Engineer: The target, a DUF2175 domain-containing protein from Thermoplasmata, presents aromatic and aliphatic side chains among charged ones. How does a nanobody cover the greasy parts without stranding a charge?

The target sequence: MEYKCYICKKAFRSGEKFTFTKEGSVHLDCFVSDKRLKIEENKIEKLRTLSLILDYELTYLVELLNIKPEDDESKEITRQKIKELEKASGETTKMIYEL

The starting nanobody: QVQLVESGGGLVQPGGSLRLSCVDSRSIISTYVLNWYRQAPGKERELVAALTISDRAFYADSVKGRFTISRDNAKNTVYLQMRDLKPEDTAVYYCNLFNIATPRLAPWGQGTQVTVSS

A model of the two together, with the target as the first chain:
Amino acid sequence: MEYKCYICKKAFRSGEKFTFTKEGSVHLDCFVSDKRLKIEENKIEKLRTLSLILDYELTYLVELLNIKPEDDESKEITRQKIKELEKASGETTKMIYEL
Amino acid sequence: QVQLVESGGGLVQPGGSLRLSCVDSRSIISTYVLNWYRQAPGKERELVAALTISDRAFYADSVKGRFTISRDNAKNTVYLQMRDLKPEDTAVYYCNLFNIATPRLAPWGQGTQVTVSS
């Protein structure tokens, strides 16, 4: 069984970016496209900006997860940064969701 | 390699409580999204709870307000606290984990049976 995007109903593949809302897991592109169809014209620039920020945050999160540190101190440093970044991506996701 | 062992199931009366545990032998749960699934006889396995790396929790509508997902990173253990149990909650419960860098679920464990008898 696989996690699925709640918009397109397809499973996530390696390299695909996704996030979480209160409705479940969702592809970054599906989430942004769906929101763009529903929001007021005067919020389109804010959506564009937040979407780019979220894209960078998710990209960086993948890179941090791939570091694979070898000693306990480096593992803890990496874990803290991963947690901070995932939290930030969740906050950005919420800002988009609430537009 | 990931090895997930579920425990804490049992027979309980409606309205009762159980706490399920899932132990990951590799001690790495802190960098994964943690999940509980359940599968009732004749039904597909369904996601009932998820906990993100930063501890944001999500629940299926059928269990909201009654179930709580949590973790103890020091013990490499994921928990599902189940309250106000109903006959509809009868199922085998499984944990799993994944993250955005490795979006494949781990191999399923044997699960733990929860039976709520009316």
């Amino acid at each position: 069984m696989e996690y699925k995007c709640y918009i397109c109903k397809k499973a996530f593949r390696s390299g695909e970016k996704f996030t979480f809302t209160k409705e479940g897991s969702v592809h970054l592109d599906c989430f942004v496209s769906d929101k763009r169809l529903k929001i007021e014209e005067n919020k389109i620039e804010k959506l564009r900006t937040l979407s780019l920020i979220l894209d960078y945050e998710l990209t960086y999160l993948v890179e941090l997860l791939n570091i694979k540190p070898e000693d306990d101190e480096s593992k803890e440093i990496t874990r803290q940064k991963i947690k901070e970044l995932e939290k930030a991506s969740g906050e950005t996701t919420k800002m988009i969701y609430e537009l | 390699q990931v090895q997930l062992v579920e425990s804490g199931g049992g027979l309980v009366q409606p309205g009762g409580s159980l706490r399920l545990s899932c132990v990951d032998s590799r001690s790495i749960i802190s960098t994964y999204v943690l999940n509980w699934y359940r599968q009732a006889p004749g039904k597909e396995r369904e996601l009932v709870a998820a906990l993100t790396i930063s501890d944001r929790a999500f629940y299926a509508d059928s269990v909201k307000g009654r179930f709580t997902i949590s973790r103890d990173n020091a013990k490499n253990t994921v928990y599902l606290q189940m309250r106000d149990l109903k006959p509809e909650d009868t199922a085998v419960y499984y944990c799993n984990l994944f993250n955005i860098a490795t979006p494949r679920l781990a191999p399923w464990g044997q699960g733990t049976q929860v039976t709520v008898s009316s």

Analyst: Every structure and binding outcome here is a prediction from modeled complexes, not a measurement. Numbering is sequential along each chain, rather than by an antibody scheme. Names such as F20 mean target residues, while "position" always refers to the binder. The template is the best design so far.

Engineer: Take S to G at position 30, F to L at position 58 and P to K at position 103. The serine grazes R79, the phenylalanine lies against F20, T21 and K22, and the proline meets S14.

Analyst: Together they are expected to help, and this variant becomes the template. Glycine still grazes R79, and leucine meets M1 and F20. Lysine lies along F12 and F18 and hydrogen-bonds to the E16 backbone. Its long carbon stem and polar tip plausibly suit that patch, though no change is isolated.

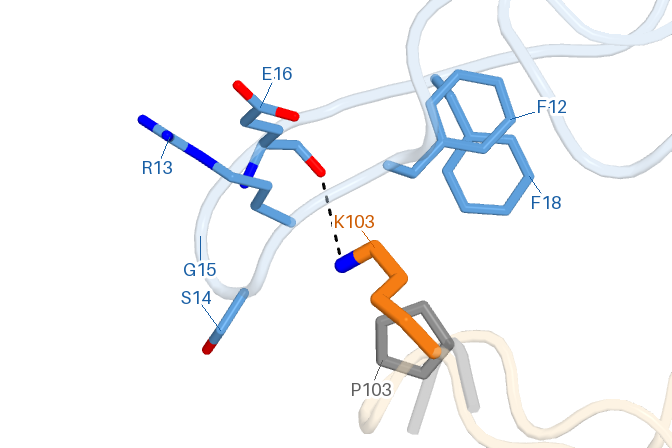
P to K at position 103 near F12, E16 and F18, with the old side chain gray, the new one orange and target residues blue. Here and below, any dashes link polar atoms that lie close in one sampled model; the description keeps to bonds found in a majority of the models.

Engineer: What about T to S at position 52 and R to K at position 56, in CDR2? Threonine touches F20 and hydrogen-bonds to E86, while arginine bridges the F20 backbone and the charge of E86.

Analyst: The variant is far less likely to bind, by the model, and has no reliable placement. Conservative changes still remove something: serine lacks a methyl group, and lysine cannot share out hydrogen bonds as arginine does. Either could matter.

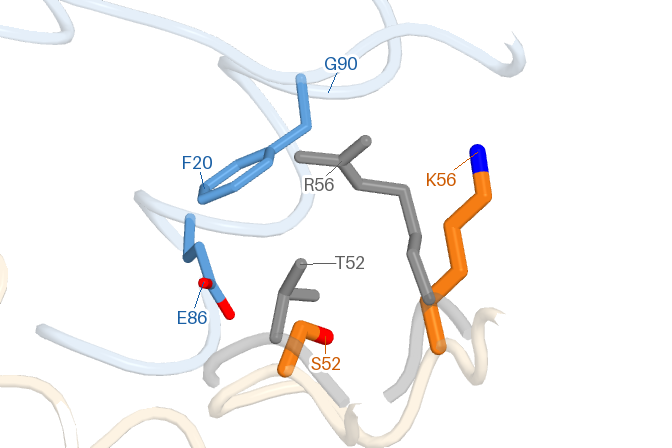
T to S at position 52 and R to K at position 56, near F20 and E86.

Engineer: Consider L to F at position 58 and L to M at position 105. The first leucine touches M1 and F20; the second has no lasting contact.

Analyst: This pair is superior by the score and enters the template. Phenylalanine again covers F20, T21 and K22, methionine brushes M1, E2 and Y3, and the binder's K103 adds R13. Broader coverage may explain it.

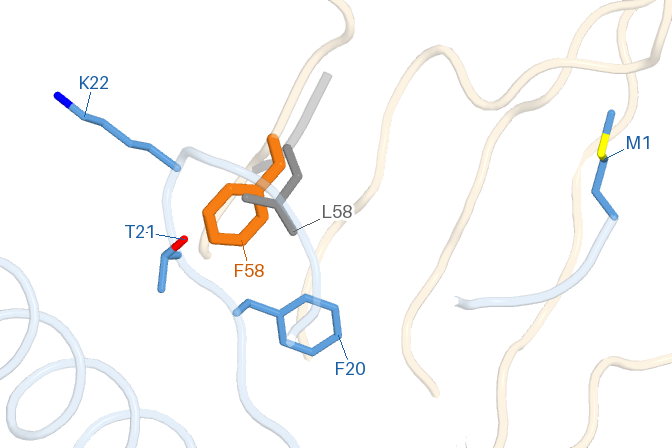
L to F at position 58, near M1, F20, T21 and K22.

Engineer: Now G to L at position 30, T to K at position 52 and S to T at position 54. Glycine grazes R79, threonine meets F20 and E86, and serine touches K87 and hydrogen-bonds to E86 through both backbone and side chain.

Analyst: These are expected to hurt badly, leaving no trustworthy pose. Extra bulk may crowd the small hydroxyl residues' grip on E86.

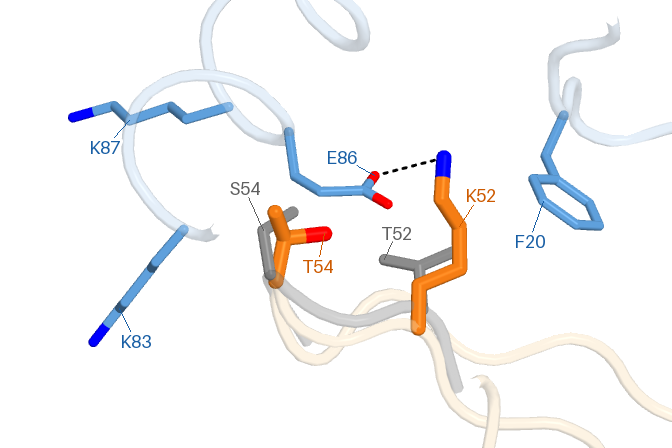
T to K at position 52 and S to T at position 54, near F20, E86 and K87.

Engineer: And N to F at position 35 with I to Y at position 100? Asparagine hydrogen-bonds to Y3, and isoleucine, in CDR3, sits against F18, L61 and L65.

Analyst: By the score, that is far inferior. Phenylalanine touches Y3 without the hydrogen bond. Tyrosine keeps the old neighbors and adds V62 and a bond to the F18 backbone. The contacts don't explain so large a drop, though two rings might strain the fit.

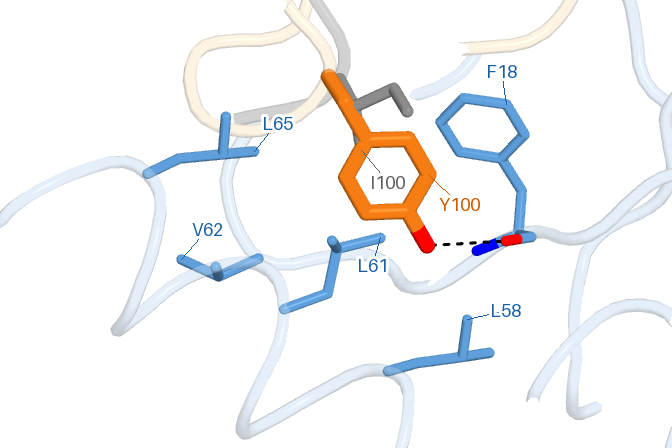
I to Y at position 100, near F18, L61, V62 and L65.

Engineer: Suppose V to R at position 33, A to G at position 50 and S to D at position 54. Valine rests on F20, alanine skims Y3 and serine holds E86.

Analyst: The model makes binding much less likely and settles on no clear complex. Aspartate could repel E86, and arginine brings charge to an aromatic surface.

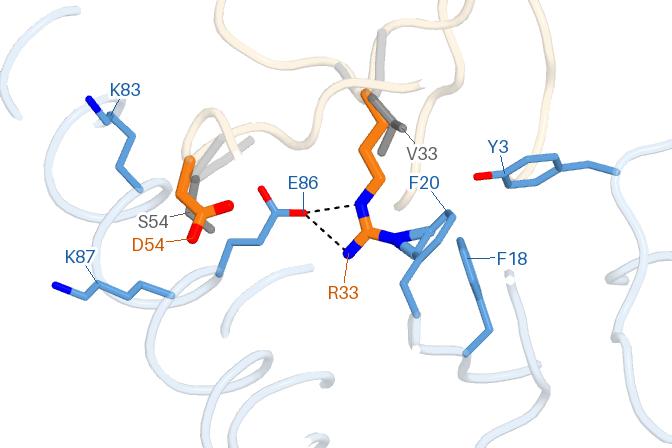
V to R at position 33 and S to D at position 54, near F20 and E86.

Engineer: How about D to Y at position 55, F to E at position 58 and M to I at position 105? Aspartate brushes K83, phenylalanine covers F20 through K22, and methionine skims M1 through Y3.

Analyst: Expect these to hurt greatly; the predicted docking is uncertain. Replacing the nonpolar cover on F20 with a carboxylate is one possible cause.

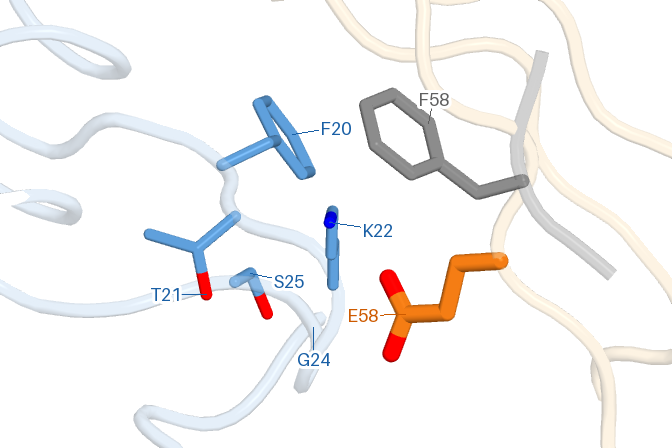
F to E at position 58, near F20, T21 and K22.

Engineer: Take N to Y at position 35, F to M at position 58 and I to V at position 100. The old residues meet Y3, the F20 stretch, and the F18, L61 and L65 patch, respectively.

Analyst: The result is far inferior by the score, with no dependable pose. Three contact points change shape at once, so the cause is unresolved.

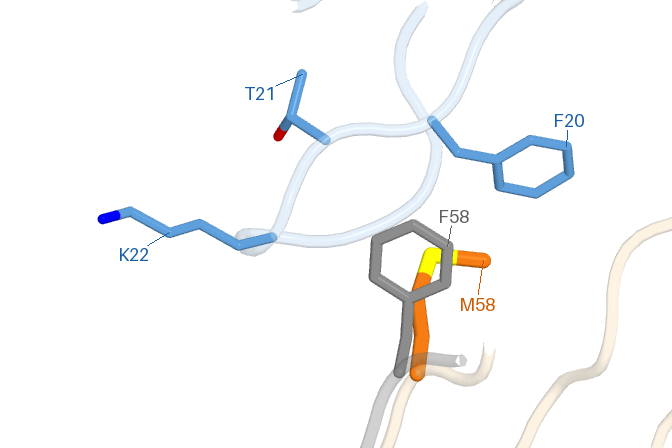
F to M at position 58, near F20, T21 and K22.

Engineer: Then I to L at position 29, L to A at position 34, I to R at position 100 and M to L at position 105? The first two lack steady contacts, the next meets F18, L61 and L65, and methionine skims the target's N terminus.

Analyst: This variant is less likely to bind, by the model. Arginine keeps F18 and L61 and bonds to the F18 backbone, but loses L65. The other three touch little or nothing. Charge in a greasy patch may be costly, as may shrinking position 34, which usually faces the nanobody's core.

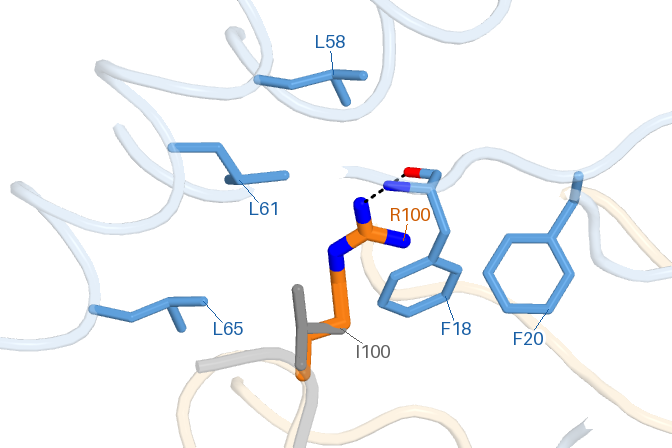
I to R at position 100, near F18, L61 and L65.

Engineer: What of I to T at position 28, I to L at position 100, K to P at position 103 and M to L at position 105? Position 28 has no steady partner, and the others hold their earlier contacts, including lysine's with F12, R13, E16 and F18.

Analyst: It is about level by the score, so the template stays. Leucine at position 100 meets F18, F20 and L65, and the other leucine meets Y3. Proline covers F12, R13, S14 and F18. The E16 bond appears dispensable in this combination, perhaps because packing compensates.

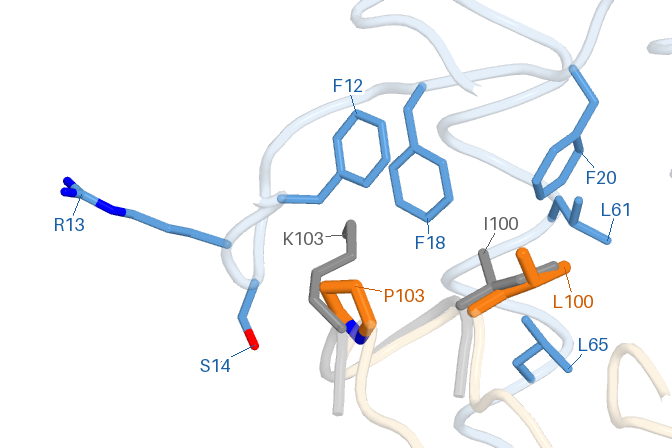
I to L at position 100 and K to P at position 103, near F12, F18, F20 and L65.

Engineer: Consider N to L at position 35, A to S at position 50, F to L at position 58 and I to M at position 100. Asparagine bonds to Y3, alanine skims it, phenylalanine covers F20 through K22, and isoleucine meets F18, L61 and L65.

Analyst: Binding becomes more likely, by the model, and all four join the template. Leucine at position 35 rests on Y3 without a hydrogen bond, and serine has no steady contact. Leucine at position 58 meets F20, K22 and G24, while methionine spans F18, F20 and L61. The binder's L47, F98 and M105 also pick up Y3, F12 and E2, respectively. Nonringed, nonpolar side chains may settle better around these aromatics, but the credit is shared.

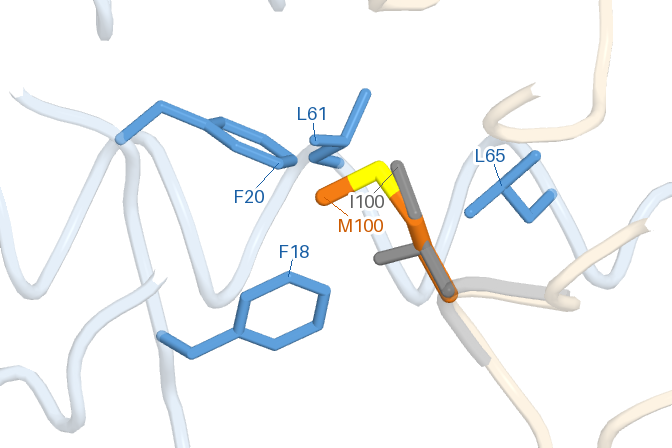
I to M at position 100, near F18, F20, L61 and L65.

Engineer: Now I to N at position 53 and L to H at position 58. Isoleucine lies on helical I82, K83 and E86, and leucine on F20, K22 and G24.

Analyst: The pair is expected to hurt considerably. Asparagine only grazes the helix, and histidine leaves F20 for E23, G24 and a bond to the K22 backbone. The binder's T52 loses its E86 bond, and its D55 loses a salt bridge with K83. Lost nonpolar packing probably loosens CDR2.

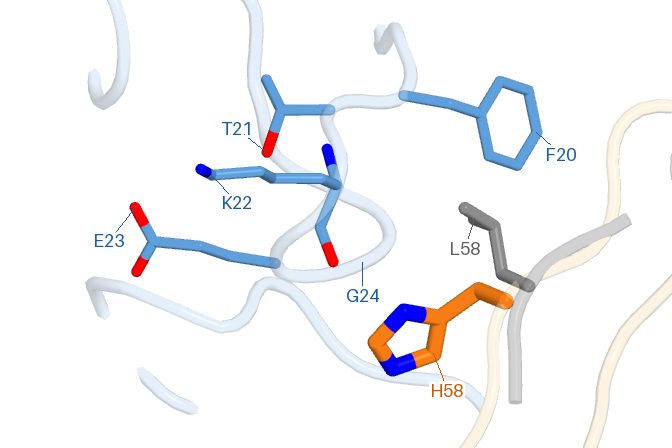
L to H at position 58, near F20, K22, E23 and G24.

Engineer: And G to E at position 30, L to W at position 35 and R to A at position 56? Glycine grazes R79, leucine rests on Y3 and arginine bonds to the F20 backbone.

Analyst: They leave the design far inferior by the score, without a credible pose. Tryptophan may be too large beside Y3, and alanine cannot supply arginine's bond.

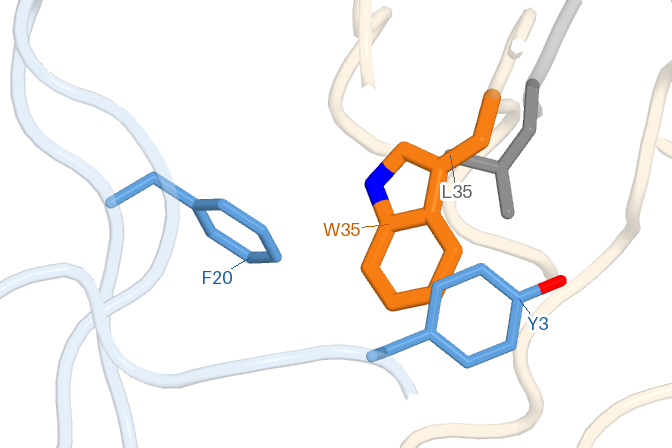
L to W at position 35, near Y3 and F20.

Engineer: Suppose M to R at position 100, K to P at position 103 and M to L at position 105. The first methionine spans F18, F20 and L61, lysine covers F12, R13, E16 and F18, and the second methionine touches E2.

Analyst: By the model, this is much less likely to bind. Arginine gains an E86 salt bridge and an F18 backbone bond but loses F20. Proline keeps only F12 and R13, and leucine skims the N terminus. The latter two changes appeared in the level variant, which casts suspicion on arginine, although the template now differs.

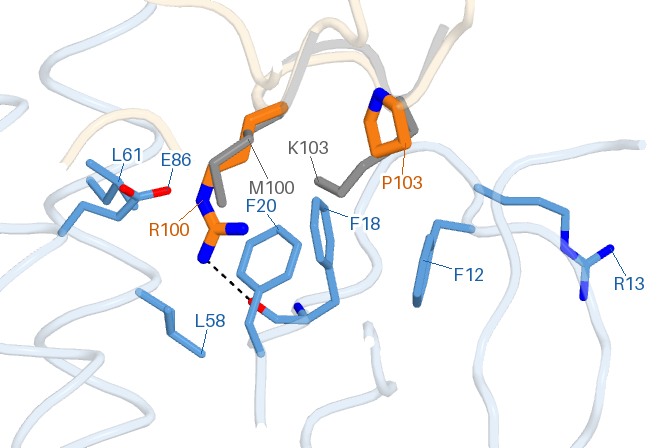
M to R at position 100 and K to P at position 103, near F12, F18, F20 and E86.

Engineer: How about A to V at position 101 and K to V at position 103? Alanine touches L65, and lysine meets F12, R13, E16 and F18.

Analyst: They are expected to hurt. The first valine adds N66; the second keeps lysine's packing and adds S14, without the E16 bond. Since that bond was dispensable once, crowding at position 101 is also a candidate.

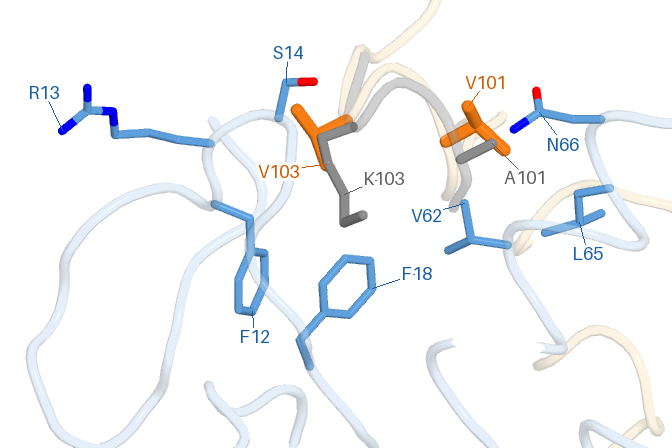
A to V at position 101 and K to V at position 103, near F12, F18, L65 and N66.

Engineer: Take F to W at position 98 and A to N at position 101. Phenylalanine sits among Y3, F12 and F18, and alanine against L65.

Analyst: The score rates this far inferior. Both keep their partners, and asparagine bonds to N66, but the binder's M100 loses F20 and L61. Larger neighbors may displace it.

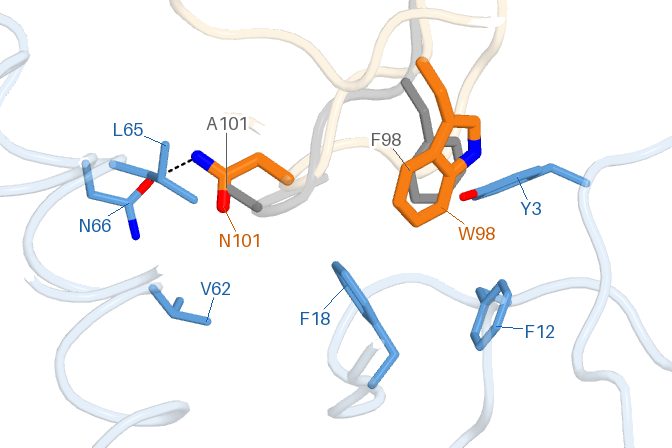
F to W at position 98 and A to N at position 101, near Y3, F18, L65 and N66.

Engineer: What about I to Y at position 29, L to P at position 35 and S to A at position 54? Isoleucine has no steady contact, leucine rests on Y3 and serine bonds twice to E86.

Analyst: These are expected to hurt severely. Tyrosine reaches R79, but proline scarcely meets Y3 and alanine keeps only the backbone bond to E86. The missing hydroxyl could matter, and proline may distort the binder's strand.

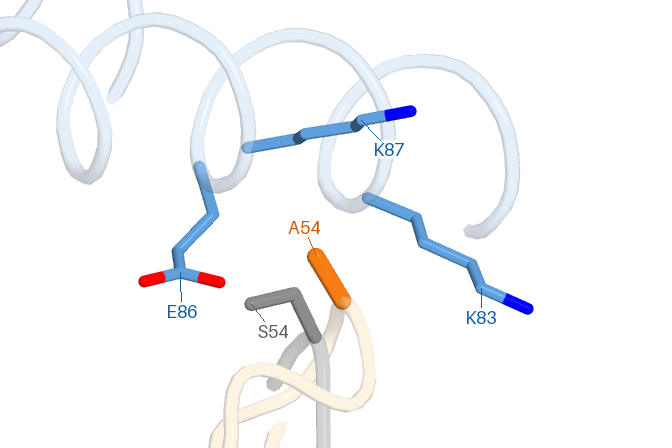
S to A at position 54, near K83, E86 and K87.

Engineer: Then I to V at position 53 and D to R at position 55? Isoleucine covers I82, K83 and E86, and aspartate pairs with K83.

Analyst: Binding is far less likely, by the model. Valine retains only E86, and arginine finds no steady partner. Shorter reach and a positive charge near K83 probably both weaken the predicted hold on the helix.

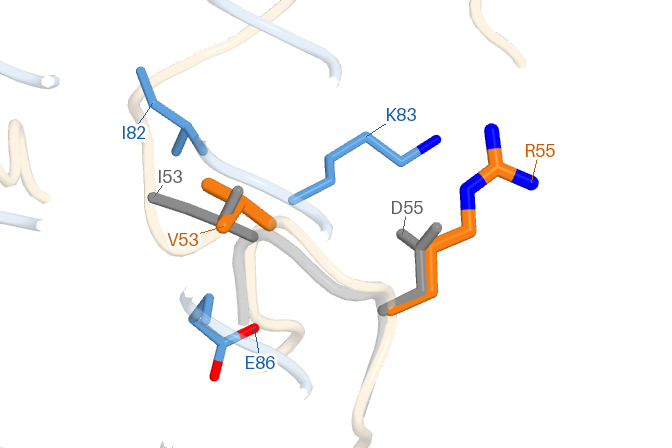
I to V at position 53 and D to R at position 55, near I82, K83 and E86.

Engineer: Consider T to W at position 31, L to Y at position 58, M to A at position 100 and K to Q at position 103. Threonine brushes L65 and I82, leucine and methionine share F20, and lysine meets F12, R13, E16 and F18.

Analyst: That variant is far inferior by the score. Tryptophan makes no lasting contact, tyrosine only brushes T21 and K22, and alanine skims F18 and L65. Glutamine bonds to the R13 backbone but leaves F18. Thinner coverage of the aromatics is a likely cause, even though the binder's Y32 moves onto F18 and F20.

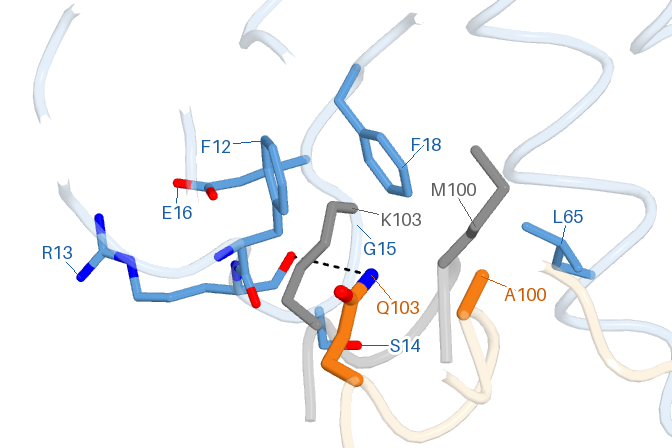
M to A at position 100 and K to Q at position 103, near F12, R13, F18 and L65.

Engineer: Which design comes out best overall?

Analyst: The current template, which is far superior to the start by the score and has a confidently predicted interface. It carries the binder's new G30, L35, S50, L58, M100, K103 and M105.

Its sequence: QVQLVESGGGLVQPGGSLRLSCVDSRSIIGTYVLLWYRQAPGKERELVASLTISDRALYADSVKGRFTISRDNAKNTVYLQMRDLKPEDTAVYYCNLFNMATKRMAPWGQGTQVTVSS

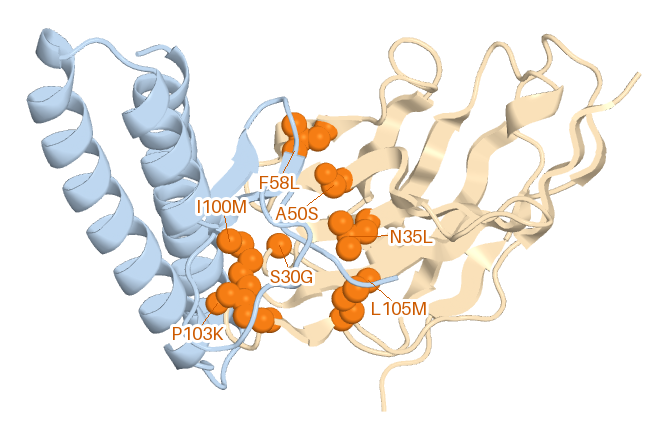
The whole final complex, target pale blue and binder pale orange, with side chains that differ from the start as orange spheres.

Engineer: So what does this target want from a binder?

Analyst: The predictions favor well-fitted nonpolar cover over Y3, F12, F18, F20 and L61. That means valine at position 33, leucine at 35, leucine or phenylalanine at 58, phenylalanine at 98, and methionine or a similar aliphatic residue at 100. Alanine at 101 suits L65, and lysine at 103 suits the F12 loop, though proline can serve.

At the helix, they favor keeping CDR2 intact: small hydroxyls at positions 52 and 54 for E86, isoleucine at 53 against I82, and aspartate at 55 opposite K83, with arginine at 56 reaching the F20 backbone.

They disfavor rings at position 35, charge at 100, polar residues at 58, and extra bulk at 98 and 101. New hydrogen bonds repeatedly fail to offset lost packing. Because the changes come in groups, these preferences are inferences, and real binding remains unknown.